The target is an ORF6N domain-containing protein from Clostridioides difficile.

Target sequence: MNNLQVIERNNERVLTTQQLADVYETEIRNISNNFNNNKERFIEGKHYFCLQGDDLRAFKRDSYDIGIAPNVNKLYLWTERGANRHCKILDTDKAWEQFDNLEETYFKVKQQKPSCIEDVLRESYELLNNRFGVDLHRRLINKRRKMAEEGVSESKREKVNNLDVIQDDKKLIEGYVAIVKDMALKYGISSDLSKNCNN

Starting nanobody, numbered sequentially along the chain: EVQLVESGGGLVQPGGSLTLSCAASGFTVSTSSMAWYRQAPGKKRELVAGVTASGIIIYMDSVKGRFTISRDNAKNSVYLQMNSLRAEDTAVYYCAATVYYSPGREERYWGQGTLVTVSS

Computed backbone of the complex, before any changes:
């Protein structure tokens, strides 16, 4: 795209929704719907910035080739993290598939080093705890207690595990997926999920 | 009284560098939107680079990686660092400001321009 204006904030390149749609070869409405349906998975200042008011008016005045809809009163600017988040969320089944890949890694490692499989899982949870300052064990206890308060049977409460706790917190989902991807590289496990998000 | 005074233009060889300066008075650069435009003979005036009051920066595609806009709030000035200059960068460069006086009320100001010539 030789005519694509470059947009920067805090020395980082950002993309409008139109630019992001072009990069992912999809329509603006797919990006917008994905964001609106998954707002809790996006953090302002990390994944996007919202341009409005005087800044948006100045932006429109100085820019005629950025792909801004005529009547827009808010313009979302996506960081690299936000663009990658959109890629991952567009493939929600892909995030679940990466968890399935961990289970496949567990079986594969178990065949070669059965006792190492529990160590790999434990390592992934410890990395998540350390990187995000969380305590998965305490959250699991709290989740089971809440389920009991809601009348969930003891049989169902006992089946709840750390993955279920991670799935309740969208920030932890993002972090755990990144950890699993890093560990797949470390232990020689292929992950083709990132190829589906890239253009 | 709002004034914009450009400086730093001149003759430079292809591949060379220049730094354009725009000294502003009568308003505060840090709370305004600032831009550099250029106009080559026989062509329309076009945006080169801009920075909004909140710090969003825009570059035209043909200058990305070569030009850098910046603000110096202490000197109430805006700069355009131009590297790897090409013949097609030859133009009169104008500093422009959008000054916000109250909600919904803004005014646009232009400097007189500074000539940049890229030629062997």
């Amino acid at each position: 795209m030789n005519n694509l204006q470059v947009i920067e904030r805090n020395n980082e390149r950002v993309l409008t929704t139109q630019q992001l749609a072009d990069v992912y070869e999809t329509e603006i409405r797919n990006i917008s719907n994905n964001f609106n349906n998954n707002k809790e998975r996006f953090i302002e200042g990390k994944h996007y910035f919202c341009l409005q008011g005087d800044d948006l008016r100045a932006f429109k005045r100085d820019s005629y080739d950025i792909g801004i809809a005529p009547n827009v009163n808010k313009l979302y600017l996506w960081t690299e993290r936000g663009a990658n988040r959109h890629c991952k969320i567009l493939d929600t089944d892909k995030a679940w598939e990466q968890f399935d890949n961990l289970e496949e890694t567990y079986f594969k490692v178990k065949q070669q080093k059965p006792s190492c499989i529990e160590d790999v899982l434990r390592e992934s949870y410890e990395l998540l705890n350390n990187r995000f300052g969380v305590d998965l064990h305490r959250r699991l206890i709290n989740k089971r207690r809440k389920m009991a308060e809601e009348g969930v049977s003891e049989s169902k409460r006992e089946k709840v595990n750390n993955l279920d706790v991670i799935q309740d917190d969208k920030k932890l989902i993002e972090g755990y997926v990144a950890i699993v991807k890093d560990m797949a590289l470390k232990y020689g496990i292929s992950s083709d999920l990132s190829k589906n998000c890239n253009n | 009284e709002v004034q914009l005074v450009e400086s730093g233009g001149g003759l430079v060889q292809p591949g060379g560098s220049l730094t354009l300066s725009c000294a502003a008075s009568g308003f505060t650069v840090s709370t305004s939107s600032m831009a550099w435009y250029r106009q080559a003979p026989g062509k329309k005036r076009e945006l080169v680079a801009g920075v909004t009051a909140s710090g969003i920066i825009i570059y035209m595609d043909s200058v990305k990686g070569r030009f850098t806009i910046s603000r110096d709030n202490a000197k109430n000035s805006v700069y355009l660092q131009m590297n790897s200059l090409r013949a097609e960068d030859t133009a009169v460069y104008y500093c422009a400001a959008t000054v916000y006086y109250s909600p919904g009320r803004e005014e646009r100001y232009w400097g007189q321009g500074t000539l940049v010539t890229v030629s062997s």

All structures and binding changes here are computed predictions, with no measurement to confirm them.

Step 1 makes R105G and E106R in the binder's CDR3 loop. Once they are in the sequence, predicted affinity is much lower, so the starting design remains the parent. Binder R105 has no stable contact to lose, but E106 forms salt bridges with target R57 and R61. The variant cannot be placed reliably, plausibly because an arginine turns that attraction into repulsion.

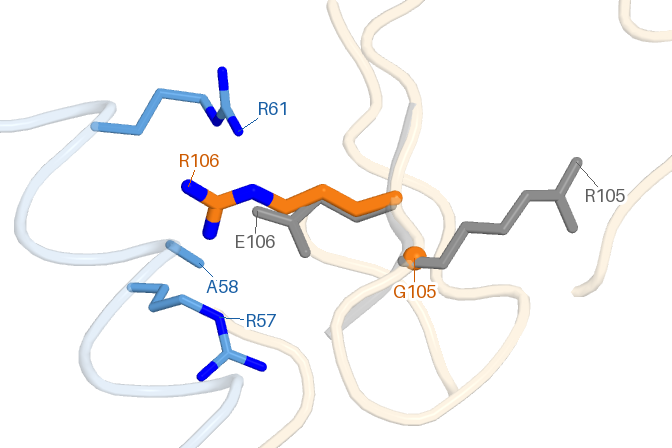
E106R and R105G overlaid on the parent's pose near target R57, A58 and R61, with old side chains gray, new ones orange and target residues blue. In every panel, a dashed line is a polar contact in that particular model; the description keeps to bonds found in a majority of the models.

Step 2 combines A53S and S54N in CDR2 with E106D. Here's my read: probably a large gain in predicted affinity, making this the new parent. S53 hydrogen-bonds to target D55, which alanine only grazed, and N54 makes backbone hydrogen bonds with target R9 and D55. The shorter D106 keeps the salt bridges and, in this model, avoids the like charge of target D54. Binder T52 and I56 also gain packing, though no single substitution can take the credit.

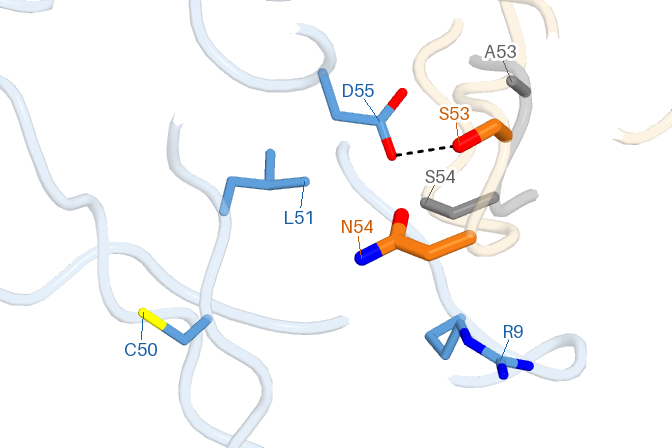
S54N and A53S beside target R9, C50, L51 and D55.

Step 3 tries I57E in CDR2 with G104I and R105A in CDR3. The likely effect is that modelled binding gets much weaker. E57 keeps the backbone pairing with target E8 but puts one acid against another, while I104 loses glycine's backbone hydrogen bond to target D54. Either could hurt; binder position 105 is peripheral before and after.

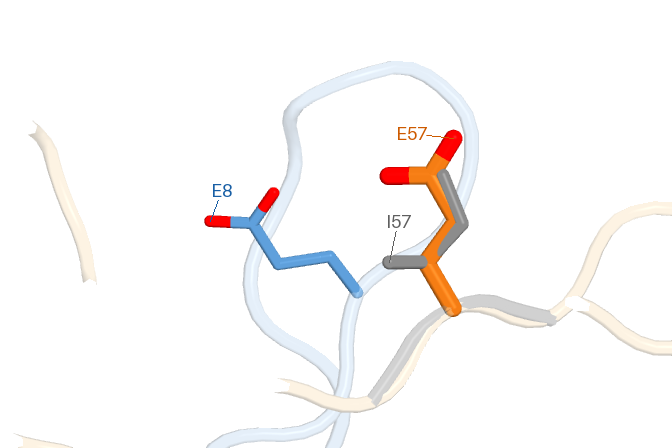
I57E next to target E8.

Step 4 brings N54Y, Y100K and S102Y. With these in place, affinity is expected to be much lower. In the parent, Y100 rests against target D54, D55 and A58 and hydrogen-bonds to D55. Losing that ring, or crowding N54's site with a bulky one, could be responsible, but there is no dependable pose to check.

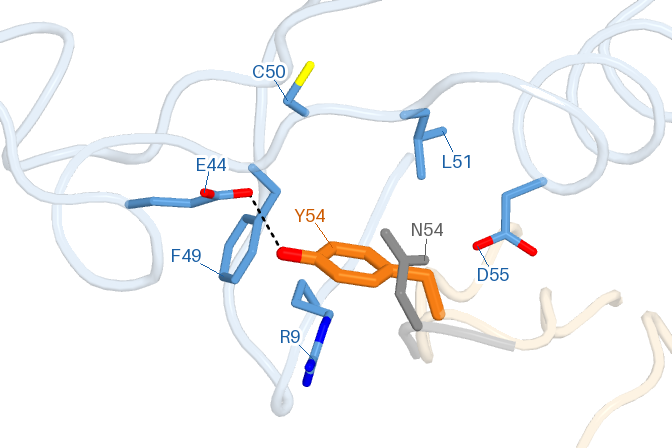
N54Y among target R9, F49, L51 and D55.

Step 5 tests I57L, Y100W and G104Y. My read is a probable steep loss in computed affinity. No convincing complex emerges. Tryptophan lacks the hydroxyl that Y100 can offer target D55, and tyrosine may not suit the backbone shape that lets G104 bond to target D54.

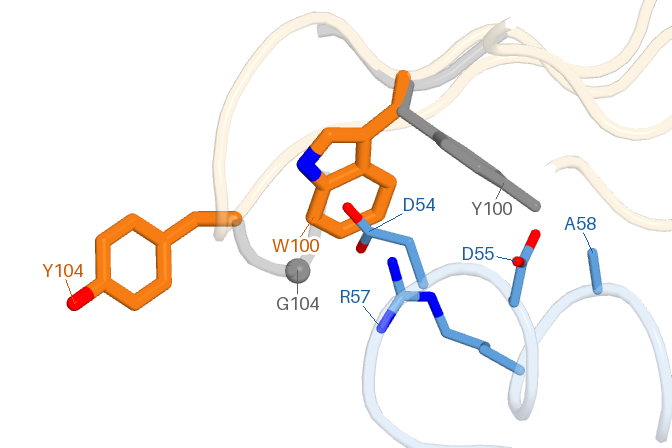
Y100W and G104Y overlaid on the parent's pose, by target D54, D55, R57 and A58.

Step 6 makes the reversions S53A and N54S and adds S102G. The likely result is much weaker predicted binding. Backbone bonds to target D55 survive, and binder T52 and S54 gain hydrogen bonds to it, but those from the S53 and Y100 side chains disappear. Binder I56 also leaves target F49. It may matter which groups hold this aspartate.

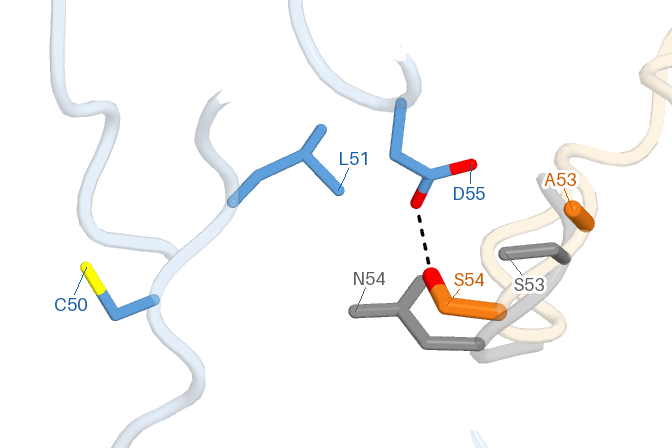
N54S and S53A near target C50, L51 and D55.

Step 7 pairs S53D with Y100N. Once both are in, modelled affinity is far lower. The variant has no trustworthy pose, but the parent suggests why: an acid replaces a serine that bonds to the acidic target D55, and asparagine cannot cover the helix surface as tyrosine does.

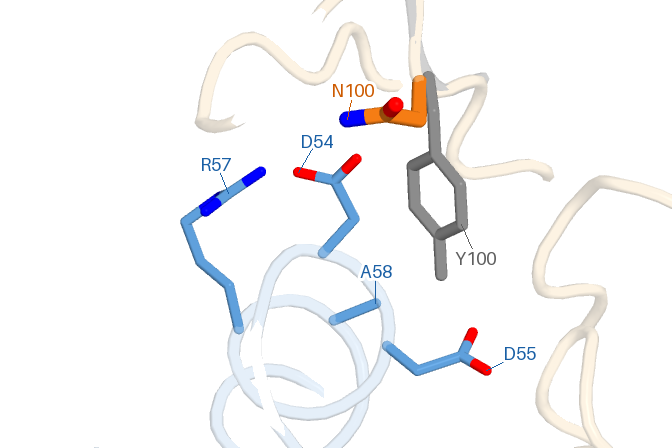
Y100N overlaid on the parent's pose, with target D54, D55, R57 and A58.

Step 8 introduces G55D and Y100D. Here's my read: probably a large drop in predicted affinity. Binder D55 leans on target R9, and D100 finds a salt bridge with target R57. However, tyrosine's contacts with target D55 and A58 vanish, the binder shifts, and its N54 and G104 lose backbone bonds to the helix. The new charge pair apparently cannot compensate.

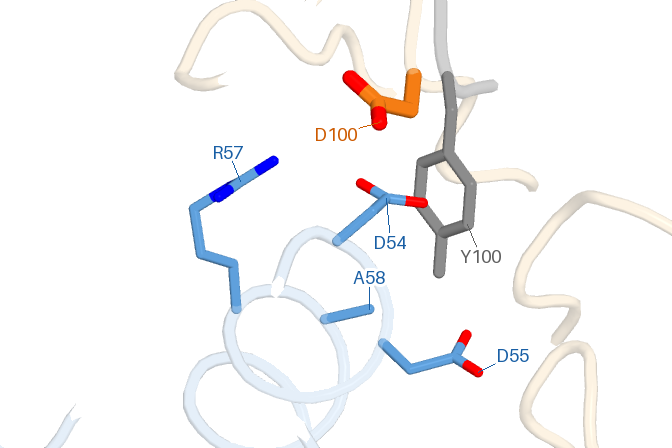
Y100D facing target D54, D55, R57 and A58.

Step 9 makes I57N and D106E. The expected effect is that binding gets much weaker. N57 preserves the backbone pairing with target E8, while E106 bridges to target R61 but no longer R57. Binder Y100 also lets go of target D55, and T98 of target A58, hinting that CDR3 sits less snugly.

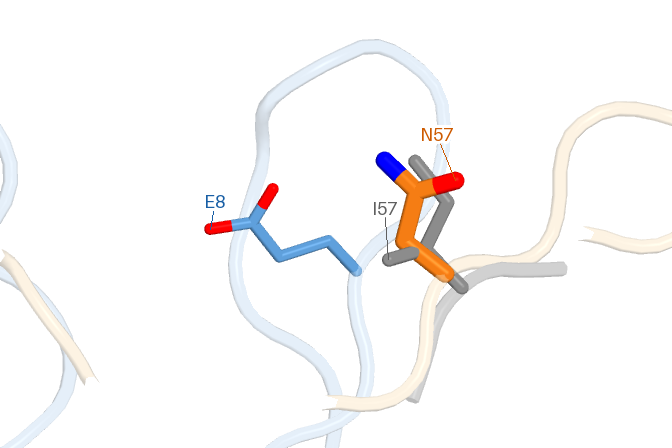
I57N beside target E8, with the parent overlaid on the new pose.

Step 10 changes a run of CDR2 with T52I, S53A and N54S. With these in the sequence, predicted affinity is lower. I52 touches target D55 and A58 but gives up threonine's packing against target L51 and F59. A53 makes no lasting contact, and S54 bonds to target D55 without reaching R9, so both hydrophobic and polar losses may contribute.

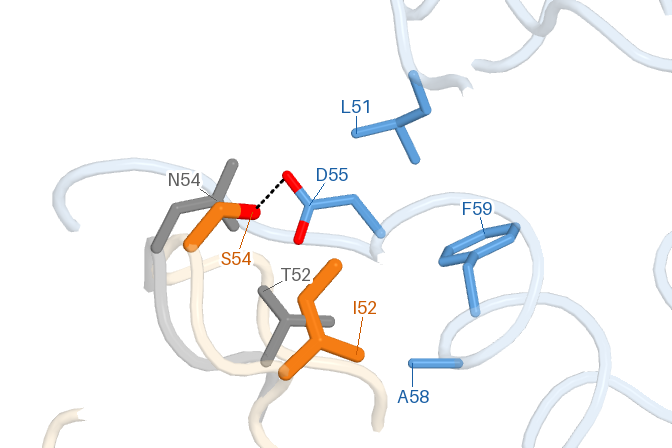
T52I and N54S near target L51, D55, A58 and F59, with the parent overlaid on the new pose.

Step 11 swaps CDR3 residues through S102G and G104S. I read this as a probable loss in modelled affinity. Position 102 only brushes target D54 either way, but S104 lacks glycine's backbone bond to it, and binder Y100 stops packing against target D55. Glycine's conformational freedom may help this loop fit.

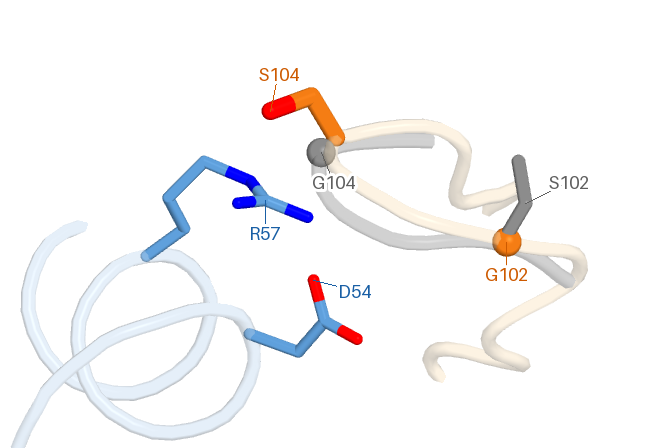
G104S and S102G near target D54 and R57.

Step 12 applies T52R, I57L and Y59P. The likely effect is far weaker computed binding. The variant's placement is uncertain, so the clues come from the parent. There, Y59 pairs backbone to backbone with target V6, a strand arrangement that suits proline poorly because it has no amide hydrogen. Arginine may also be too large for T52's spot against target L51 and F59.

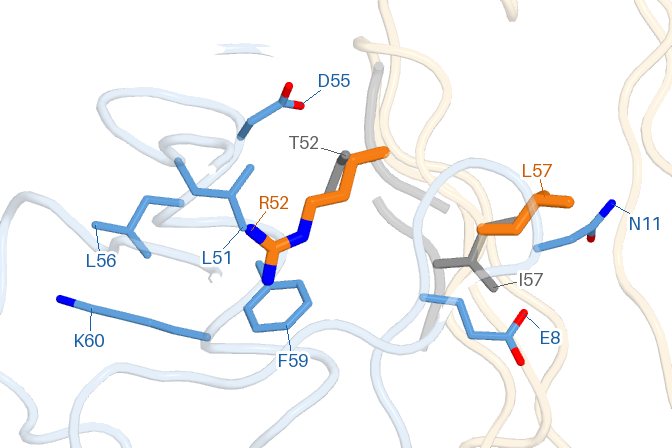
T52R and I57L overlaid on the parent's pose, near target E8, L51, D55 and F59.

Step 13 puts S102I, P103D and R105P into CDR3. Once they are in, affinity is predicted to be much lower. The original residues only skim the target around D54, so lost contacts do not explain this, and no reliable pose emerges. Relocating a proline might reshape the loop.

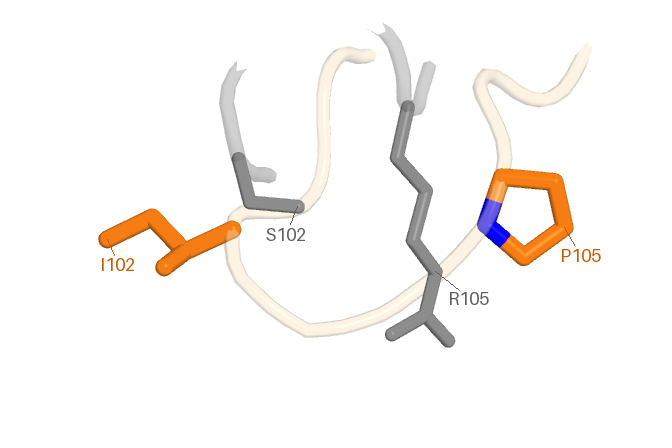
R105P and S102I, with no target residue close enough to draw.

Step 14 combines S33G in CDR1 with N54T. My read: probably a large loss in predicted affinity. Binder S33 has little contact to give up. T54 rests against target D55 without asparagine's backbone bonds, and binder T52, S53 and I56 all shed contacts, suggesting a disturbance that spreads along CDR2.

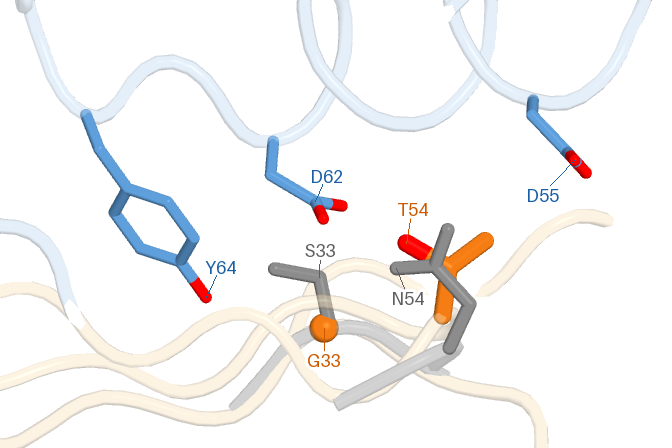
N54T and S33G with target D55, D62 and Y64, the parent overlaid on the new pose.

Step 15 tries T31S in CDR1 with G55D. Modelled binding likely gets neither stronger nor weaker, and the parent stays. Binder position 31 has no persistent contact either way, while the new aspartate lies against target R9. Since G55D seems tolerated here, Y100D is the likelier cause of the loss in step 8.

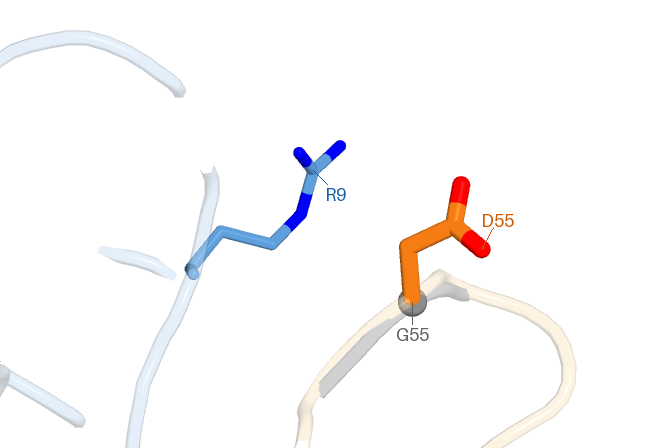
G55D beside target R9.

Step 16 makes Y100F and D106E. With this pair in the sequence, computed affinity is much lower. This time E106 keeps the salt bridges to target R57 and R61. F100 still covers target D54 and A58 but loses its hydrogen bond and packing with D55. That points to the tyrosine hydroxyl, although the longer acid may share the blame.

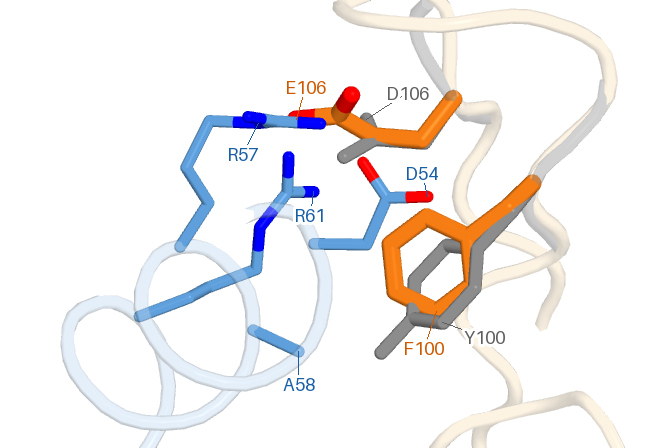
Y100F and D106E by target D54, R57, A58 and R61, with the parent overlaid on the new pose.

Step 17 brings I57V and Y59W into CDR2. Here's my read: probably a gain in predicted affinity, and this becomes the parent. The backbone pairing with target E8 and V6 holds, W59 adds a hydrogen bond to E8, and binder I58 now reaches target D62. Valine suits a strand, and tryptophan's ring NH can donate to a carboxylate, but their contributions are not separated.

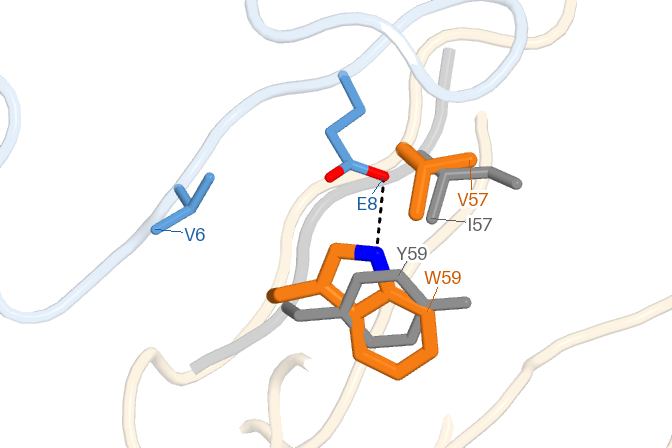
Y59W and I57V along target V6 and E8, with the previous parent overlaid on the new pose.

Step 18 tests I56V, Y100K and P103N. The likely effect is that predicted binding gets weaker. The smaller V56 keeps target L51, F59 and L77 but loses R9. K100 forms a salt bridge with target D54, yet sits near the positive R57 and abandons D55 and A58. Binder N103 makes no regular contact, and neighboring G104 loses its backbone bond. Again, a new charge pair seems not to repay what is lost.

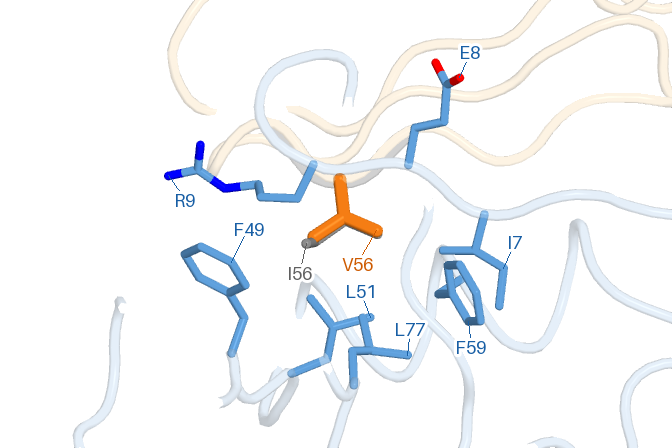
I56V among target R9, F49, L51, F59 and L77.

The best design is the one from step 17. It carries A53S, S54N, I57V, Y59W and E106D, and is predicted to bind much more strongly than the start.

Final sequence: EVQLVESGGGLVQPGGSLTLSCAASGFTVSTSSMAWYRQAPGKKRELVAGVTSNGIVIWMDSVKGRFTISRDNAKNSVYLQMNSLRAEDTAVYYCAATVYYSPGRDERYWGQGTLVTVSS

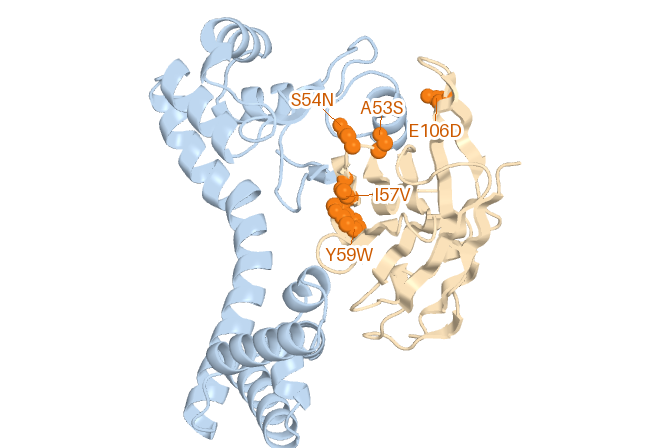
The final complex, with the target pale blue, the binder pale orange and the side chains that differ from the start as orange spheres.

For this target, the predictions favor a CDR2 that pairs its backbone with the strand at target V6 and E8, using a branched hydrophobic residue at binder 57 and an aromatic hydrogen-bond donor at 59. Binder T52, I56 and I58 cover the patch around target F59, while the small polar S53 and N54 hold target D55.

Along the target helix, they favor tyrosine at binder 100, glycine at 104 and a short acid at 106 facing target R57 and R61. Binder Y37, L47 and R108 meet target D62, though these are never varied.

The predictions argue against like charges opposite target E8, D55, R57 or R61, proline in the paired strand, bulky residues at binder 52 or 54, and remodelling the CDR3 tip. These warnings are inferred from combined substitutions, but one pattern recurs: every variant that replaces binder Y100 is predicted to bind more weakly.